Our starting design is an 88-residue minibinder that sits with its first and third helices against fibroblast growth factor 2, on a patch made mostly of loops and rich in lysine and arginine. Everything we say about structure and binding comes from computation, and none of it has been observed in an experiment.

Here is the target: MAASGITSLPALPEDGGAAFPPGHFKDPKRLYCKNGGFFLRIHPDGRVDGVREKSDPHVKLQLQAEERGVVSIKGVCANRYLAMKEDGRLLASKCVTEECFFFERLESNNYNTYRSRKYSSWYVALKRTGQYKLGSKTGPGQKAILFLPMSAKS

And here is the starting binder: GEEEEEEEKKNAQLIFNLIADAEDYLEVAIKIKDEEFKELIKDFKEIIRKVKKVSKKNSKELRKLKKLFEKKAAEFDRKEKKHELKKQ

Folding the sequences together gives this model.
Amino acid sequence: MAASGITSLPALPEDGGAAFPPGHFKDPKRLYCKNGGFFLRIHPDGRVDGVREKSDPHVKLQLQAEERGVVSIKGVCANRYLAMKEDGRLLASKCVTEECFFFERLESNNYNTYRSRKYSSWYVALKRTGQYKLGSKTGPGQKAILFLPMSAKS
Amino acid sequence: GEEEEEEEKKNAQLIFNLIADAEDYLEVAIKIKDEEFKELIKDFKEIIRKVKKVSKKNSKELRKLKKLFEKKAAEFDRKEKKHELKKQ
């Protein structure tokens, strides 16, 4: 994206550069859920839900590429990583575990889905109530699993 | 054959999604606690009941229920927006 080049004067390769050096930051994001218009929120105590106010401090997230097509999702303020548990609960953990990795896929409608790598039939999702949706209730084609990453730079 | 099996898999997924989506709308409609949503609560309950009984082989009925749900969901969305404006 051309917008990310503001901090570097030499032209960077658009997408073919070497791996970024250790410590290279990524712009924080908000994840906007199509189902009800909630931003994914990670609380300091590890609870996960959604809120419509983009100004809420806990909707600021750091998506970190762990490998091609796989990300971890960290609450910037909470300093906790989103995790999907074996029973389908969403919570945020202080430590990175195998439960913290998600396949990030761009769908045909320009929204992303975040599918648990460890529990690979289940998706990160929000209900229209603003509560997270239990992973065992999720599936492809649902509005609840669709997230639009939006810049949270300010 | 293979074509029928693929259609049944598609319908099974649609049944699952339709129940999940309708339950989502029903939960929100009940939480609002507003008389204007009373009929929609009834509508979503009925849709859930019917979808739970439909065969994955009955594509015609499933399509009919999908269209009915989409109509009621759109009605809900309009009422929800109007309700939010009144609260301000």

Helix 1 makes most of the contacts. The binder's Gln13, Phe16 and Asn17 meet the target between Lys137 and Gln142. Further along, the binder's Asp24, Tyr25, Glu27 and Val28 gather around the target's loop from Lys127 to Thr129. From helix 3, Asp77 and Glu80 form salt bridges with the target's Arg128, and Glu80 also pairs with its Arg52. We compare each new design with the best so far, which we call the parent.

## Design 1: D77E

We flag D77E as a predicted gain in affinity. In helix 3, the binder's Asp77 pairs with the target's Arg128 alone, while Glu77 keeps that salt bridge and adds another to the target's Lys143. The charge is the same, so the likely advantage is reach: one more methylene lets the carboxylate serve two basic side chains. This design becomes the parent.

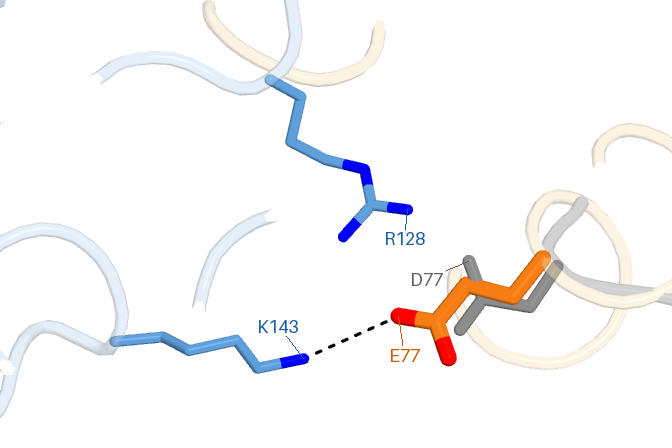
D77E beside the target's Arg128 and Lys143, with the old side chain in gray, the new one in orange and target residues in blue. The close-ups each come from a single predicted structure, whose polar contacts are dashed; a bond that most other predictions lack is treated as absent in the text.

## Design 2: D24E and E77S

With D24E and E77S on the binder, predicted binding falls far below the parent's. In helix 1, Glu24 keeps the aspartate's hydrogen bonds to the target's Asn35 and Arg128 backbone and gains a salt bridge to Lys133, but stops packing against Arg128. Ser77, short and uncharged, gives up both salt bridges at its position. The binder's Glu80 also loses the target's Arg52. Weaker charge pairing is a plausible cause, though we cannot divide the blame between the edits. We keep the parent.

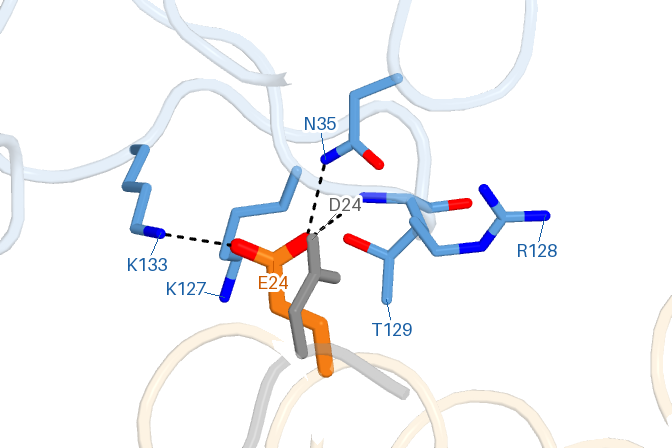
D24E with the target's Asn35, Lys127, Arg128, Thr129 and Lys133.

## Design 3: A20V and E84L

As far as binding the target goes, A20V with E84L is predicted to be beneficial. In helix 1, the binder's Ala20 only grazes the target's Lys133, Lys137 and Gln142, whereas the larger Val20 packs against Lys133. A lysine has a hydrocarbon stem, which can suit a small hydrophobic neighbour. In helix 3, Leu84 just brushes the target's Arg52, as the glutamate does.

Elsewhere, the binder's Glu77 now packs against the target's Arg128, and Phe16 loses its contact with the target's Thr138. The gain belongs to the pair of edits, and both join Glu77 in the new parent.

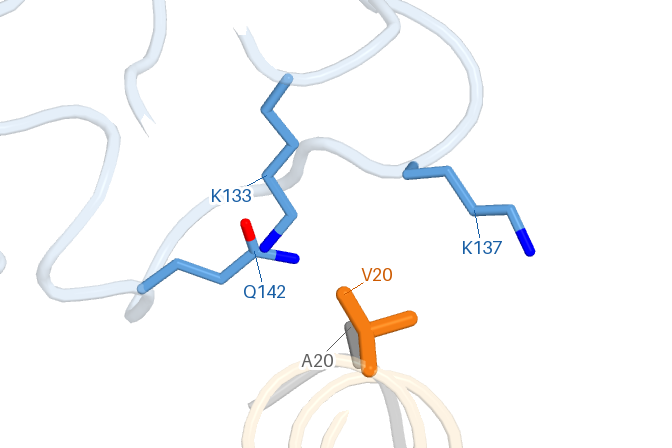
A20V with the target's Lys133, Lys137 and Gln142.

## Design 4: V28A

For V28A, the prediction signals little change in affinity. The binder's Val28, in helix 1, rests on the target's Arg128 and Thr129, and alanine reaches only Arg128. Its neighbours may make up the difference: the binder's Tyr25 gains a hydrogen bond to Arg128, and Lys31 packs against Thr129 and hydrogen bonds to its backbone. With no clear gain, Val28 stays.

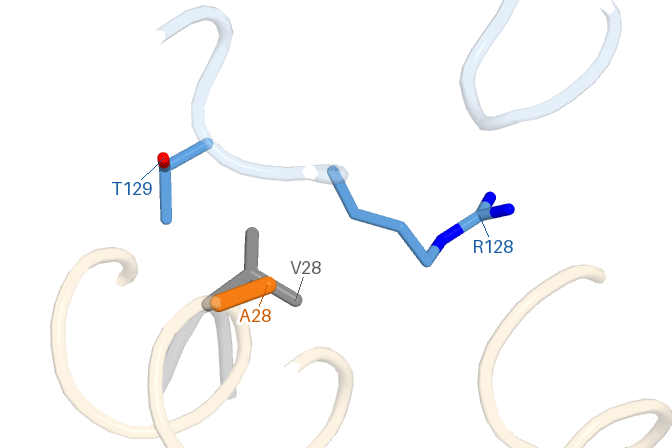
V28A with the target's Arg128 and Thr129.

## Design 5: K87N

K87N leaves computed binding about level with the parent's. This position lies at the far end of the binder's helix 3, where neither lysine nor asparagine makes a lasting contact with the target. That is presumably why removing a positive charge matters so little. The parent is unchanged.

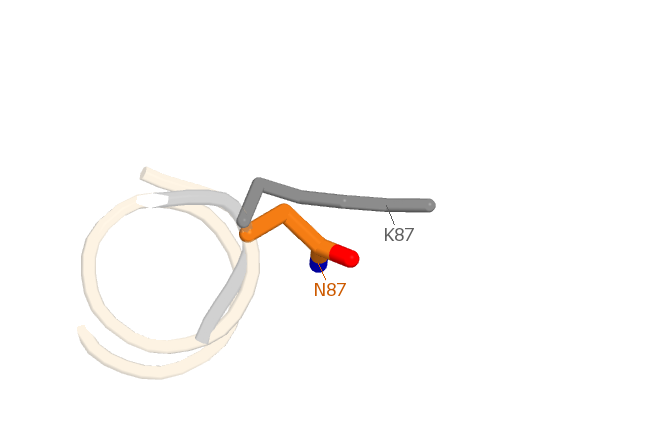
K87N, with no target residue near enough to be drawn.

## Design 6: D24Q

Where binding is concerned, D24Q is predicted to be highly detrimental. The parent's Asp24 hydrogen bonds to the target's Asn35 and Arg128 backbone while packing against Lys127 and Arg128. With glutamine, the binder has no reliable pose, so we have no new contacts to read. Glutamine is both longer and uncharged, and either difference could upset a close fit against this basic loop. We keep Asp24.

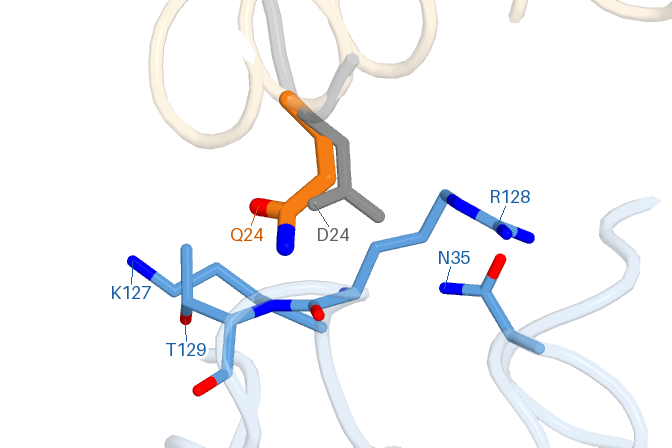
D24Q laid onto the parent's pose, with the target's Asn35, Lys127, Arg128 and Thr129.

## Design 7: D24Q and L84W

D24Q with L84W raises a flag for a large predicted loss of affinity. Again the binder cannot be placed with confidence. The parent's Leu84 is only lightly in touch with the target's Arg52, and a bulky tryptophan there does not make up for replacing Asp24. Since D24Q does this much alone, we learn little about the tryptophan itself. Neither edit goes forward.

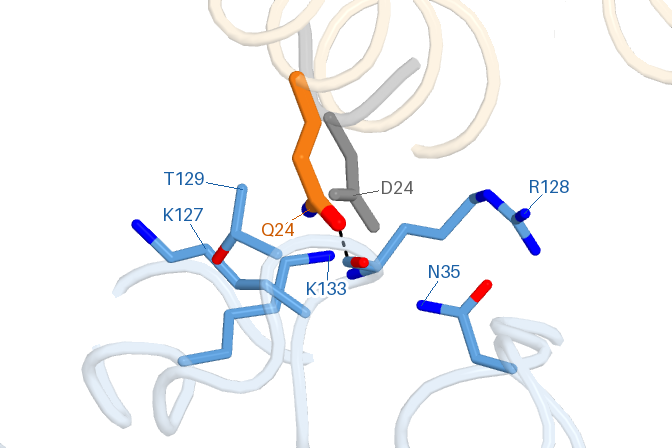
D24Q with the target's Asn35, Lys127, Arg128, Thr129 and Lys133.

## Design 8: E27I

Putting E27I on the binder brings modelled binding down against the parent. Glu27, in helix 1, forms a salt bridge with the target's Lys127 and packs against Thr129. Isoleucine cannot pair with the lysine and makes only glancing contact with the threonine. We seem to give up a charge pair and get no useful packing in return, so Glu27 stays.

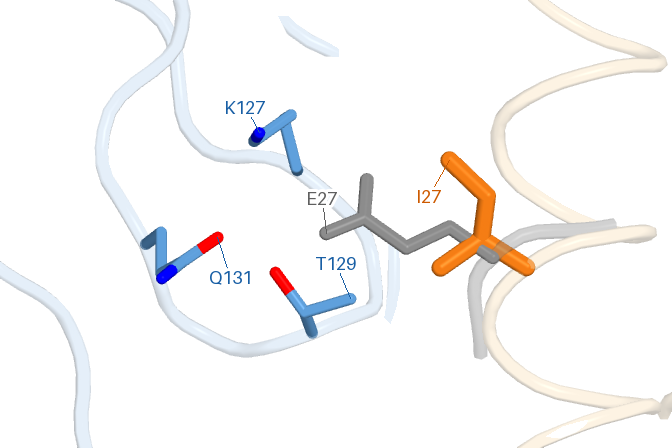
E27I with the target's Lys127, Thr129 and Gln131.

## Design 9: E77L and E80K

For binding, E77L with E80K is expected to be very damaging. In the parent, these two glutamates of helix 3 share the target's Arg128, with Glu77 also bridging to Lys143 and Glu80 to Arg52. The edited binder has no dependable pose. Leucine removes one negative charge and lysine reverses the other, so attraction to this basic patch probably gives way to repulsion. We cannot separate the two effects, and we discard both edits.

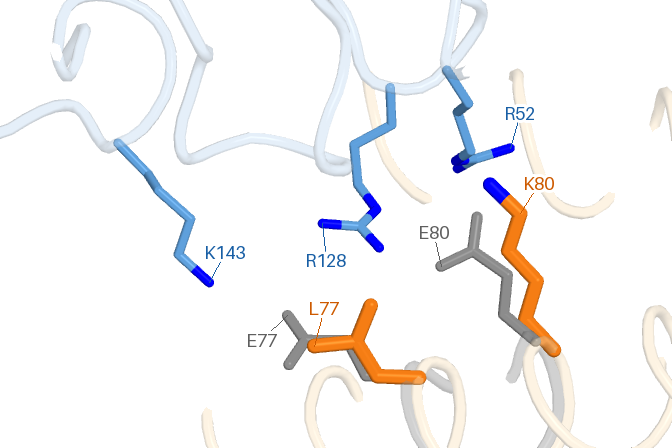
E77L and E80K laid onto the parent's pose, with the target's Arg52, Arg128 and Lys143.

## Design 10: D24E

D24E alone is flagged for a predicted loss of affinity. Yet the binder's Glu24 keeps the hydrogen bonds to the target's Asn35 and Arg128 backbone, keeps the packing against Lys127 and Arg128, and adds a salt bridge to Lys133. The contacts do not explain the loss.

Glutamate and glutamine are both one carbon longer than aspartate, so we might infer that this site prefers the shorter side chain, with the retained charge softening the penalty. An extra salt bridge need not make a better design, and Asp24 remains.

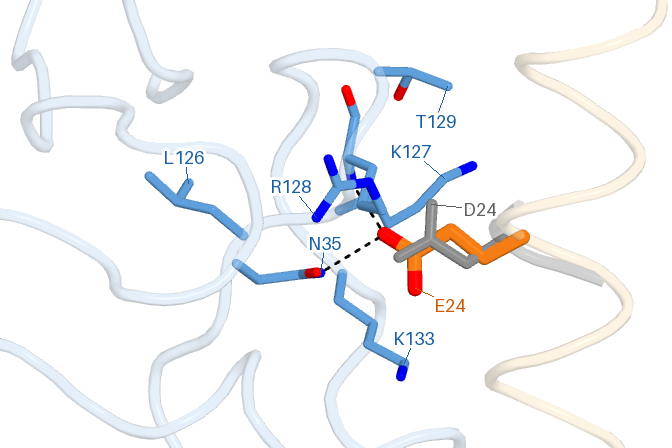
D24E with the target's Asn35, Leu126, Lys127, Arg128, Thr129 and Lys133.

## Design 11: E80H

With E80H, the binder's predicted binding drops far below the parent's. Glu80 bridges the target's Arg52 and Arg128, while the histidine design yields no trustworthy pose. Histidine is mostly uncharged at neutral pH and cannot stand in for a carboxylate between two arginines. This edit comes alone, so it points to Glu80 as a likely anchor. We stay with the parent.

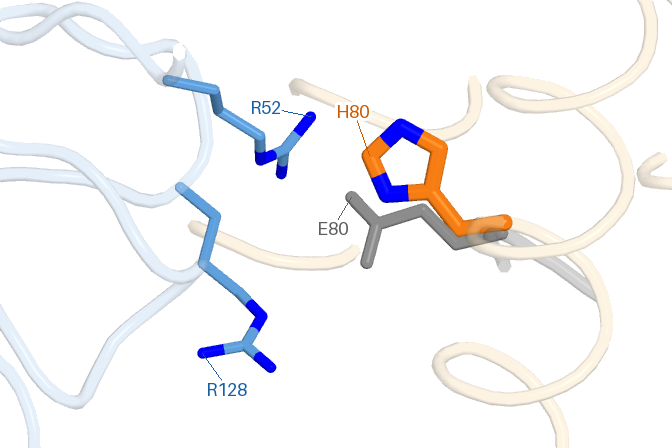
E80H with the target's Arg52 and Arg128.

## Design 12: N17S and E27I

As for binding, N17S with E27I is predicted to be strongly detrimental. The parent's Asn17, in helix 1, hydrogen bonds to the target's Pro140 backbone and to Gln142, and its Glu27 pairs with the target's Lys127. After both edits, the binder's placement is uncertain. E27I alone costs less, which suggests that serine adds to the damage, perhaps by being too short to make asparagine's hydrogen bonds. We carry neither forward.

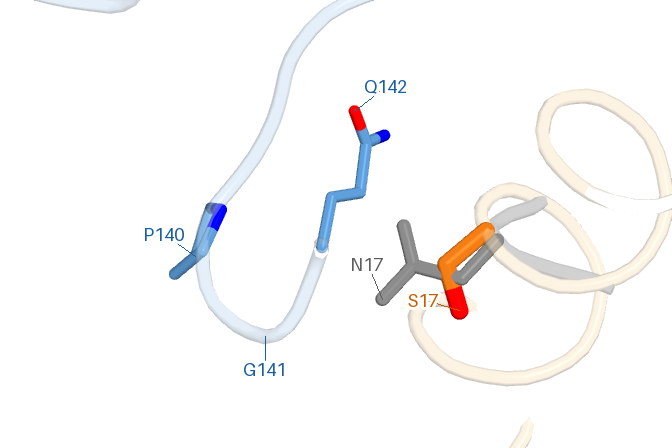
N17S laid onto the parent's pose, with the target's Pro140, Gly141 and Gln142.

## Design 13: F16L and V20A

The flag on F16L with V20A is a large predicted fall in affinity. Both edits shrink side chains in helix 1. The binder's Phe16 packs against the target's Lys137, but leucine finds no stable contact, and returning to Ala20 gives up the packing on the target's Lys133.

Polar contacts go too: the binder's Asn17 loses its hydrogen bond to the target's Gln142, and Asp21 loses a salt bridge that it makes with Lys133 in the parent. Together, the two larger side chains may help seat this stretch of helix, and we keep both.

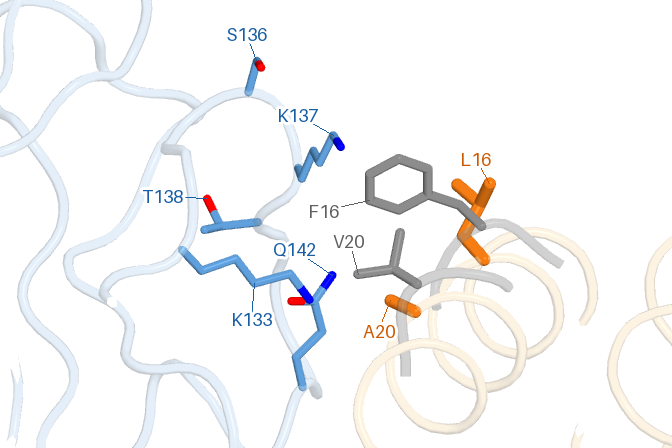
F16L and V20A with the target's Lys133, Ser136, Lys137, Thr138 and Gln142.

## Design 14: L84R

L84R on the binder holds computed binding roughly flat against the parent. Where Leu84 skims the target's Arg52, arginine packs against it, but also brings two positive charges close together. Added contact and repulsion may cancel, or this edge of the interface may simply matter little. Leu84 stays.

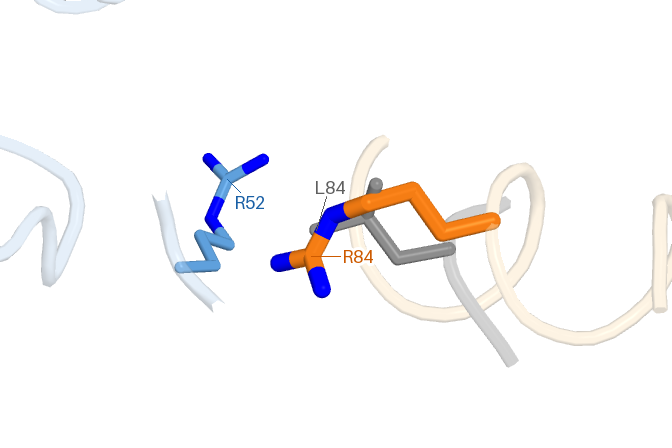
L84R with the target's Arg52.

## Design 15: E27Q and E80H

When it comes to binding, E27Q with E80H is predicted to do severe harm. The edits remove the binder's charged partner for the target's Lys127 and the one shared by Arg52 and Arg128, and no convincing pose emerges. E80H alone has a similar result, so we cannot judge what Gln27 contributes. The parent stands.

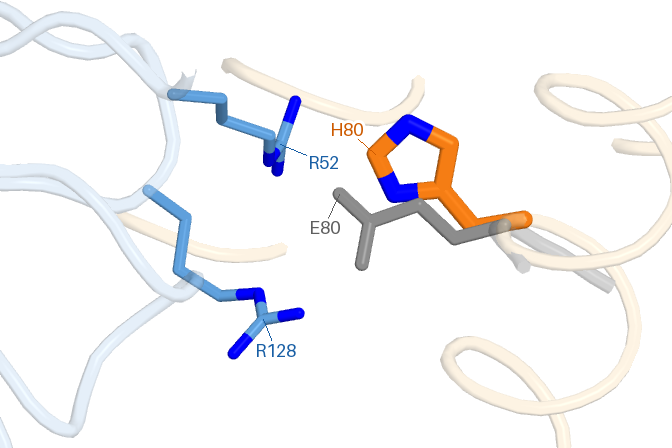
E80H laid onto the parent's pose, with the target's Arg52 and Arg128.

## Design 16: Y25W

We flag Y25W as a predicted loss of affinity. Tyrosine and tryptophan at this helix 1 position both pack against the target's Arg128, as aromatic rings often do with arginine. With tryptophan, however, the binder's Glu77 no longer packs against that same residue. The larger ring may disturb the arrangement around it, so we keep Tyr25.

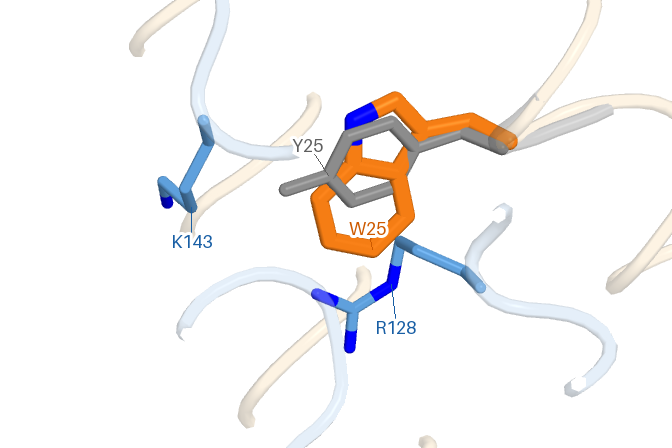
Y25W with the target's Arg128 and Lys143.

## Putting it together

The best overall is design 3, which carries A20V, D77E and E84L. It has a confidently modelled interface and is predicted to bind far better than our starting design.

Its sequence is: GEEEEEEEKKNAQLIFNLIVDAEDYLEVAIKIKDEEFKELIKDFKEIIRKVKKVSKKNSKELRKLKKLFEKKAAEFERKEKKHLLKKQ

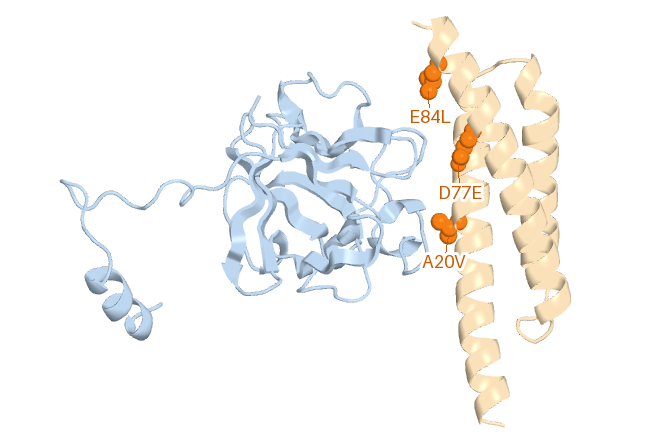
The whole complex, with the target in pale blue, the binder in pale orange and the side chains that differ from the start as orange spheres.

So what does this target want? The predictions favor acidic side chains of the right length, especially around the target's Arg128. On the binder, that means glutamate at 77 to reach Lys143 as well, glutamate at 80 to bridge to Arg52, and glutamate at 27 to pair with Lys127. At 24, they favor the shorter aspartate, hydrogen bonded to the target's Asn35 and Arg128 backbone.

Around these charges, they favor tyrosine at binder position 25 against the target's Arg128 and, on evidence from paired edits, Phe16 and Val20 against the target's lysines, with Asn17 hydrogen bonding alongside. Binder positions 28, 84 and 87 look more forgiving. What the predictions warn against is removing or reversing the interface's negative charges, lengthening residue 24, enlarging the ring at 25, and shrinking residues 16 and 20 together.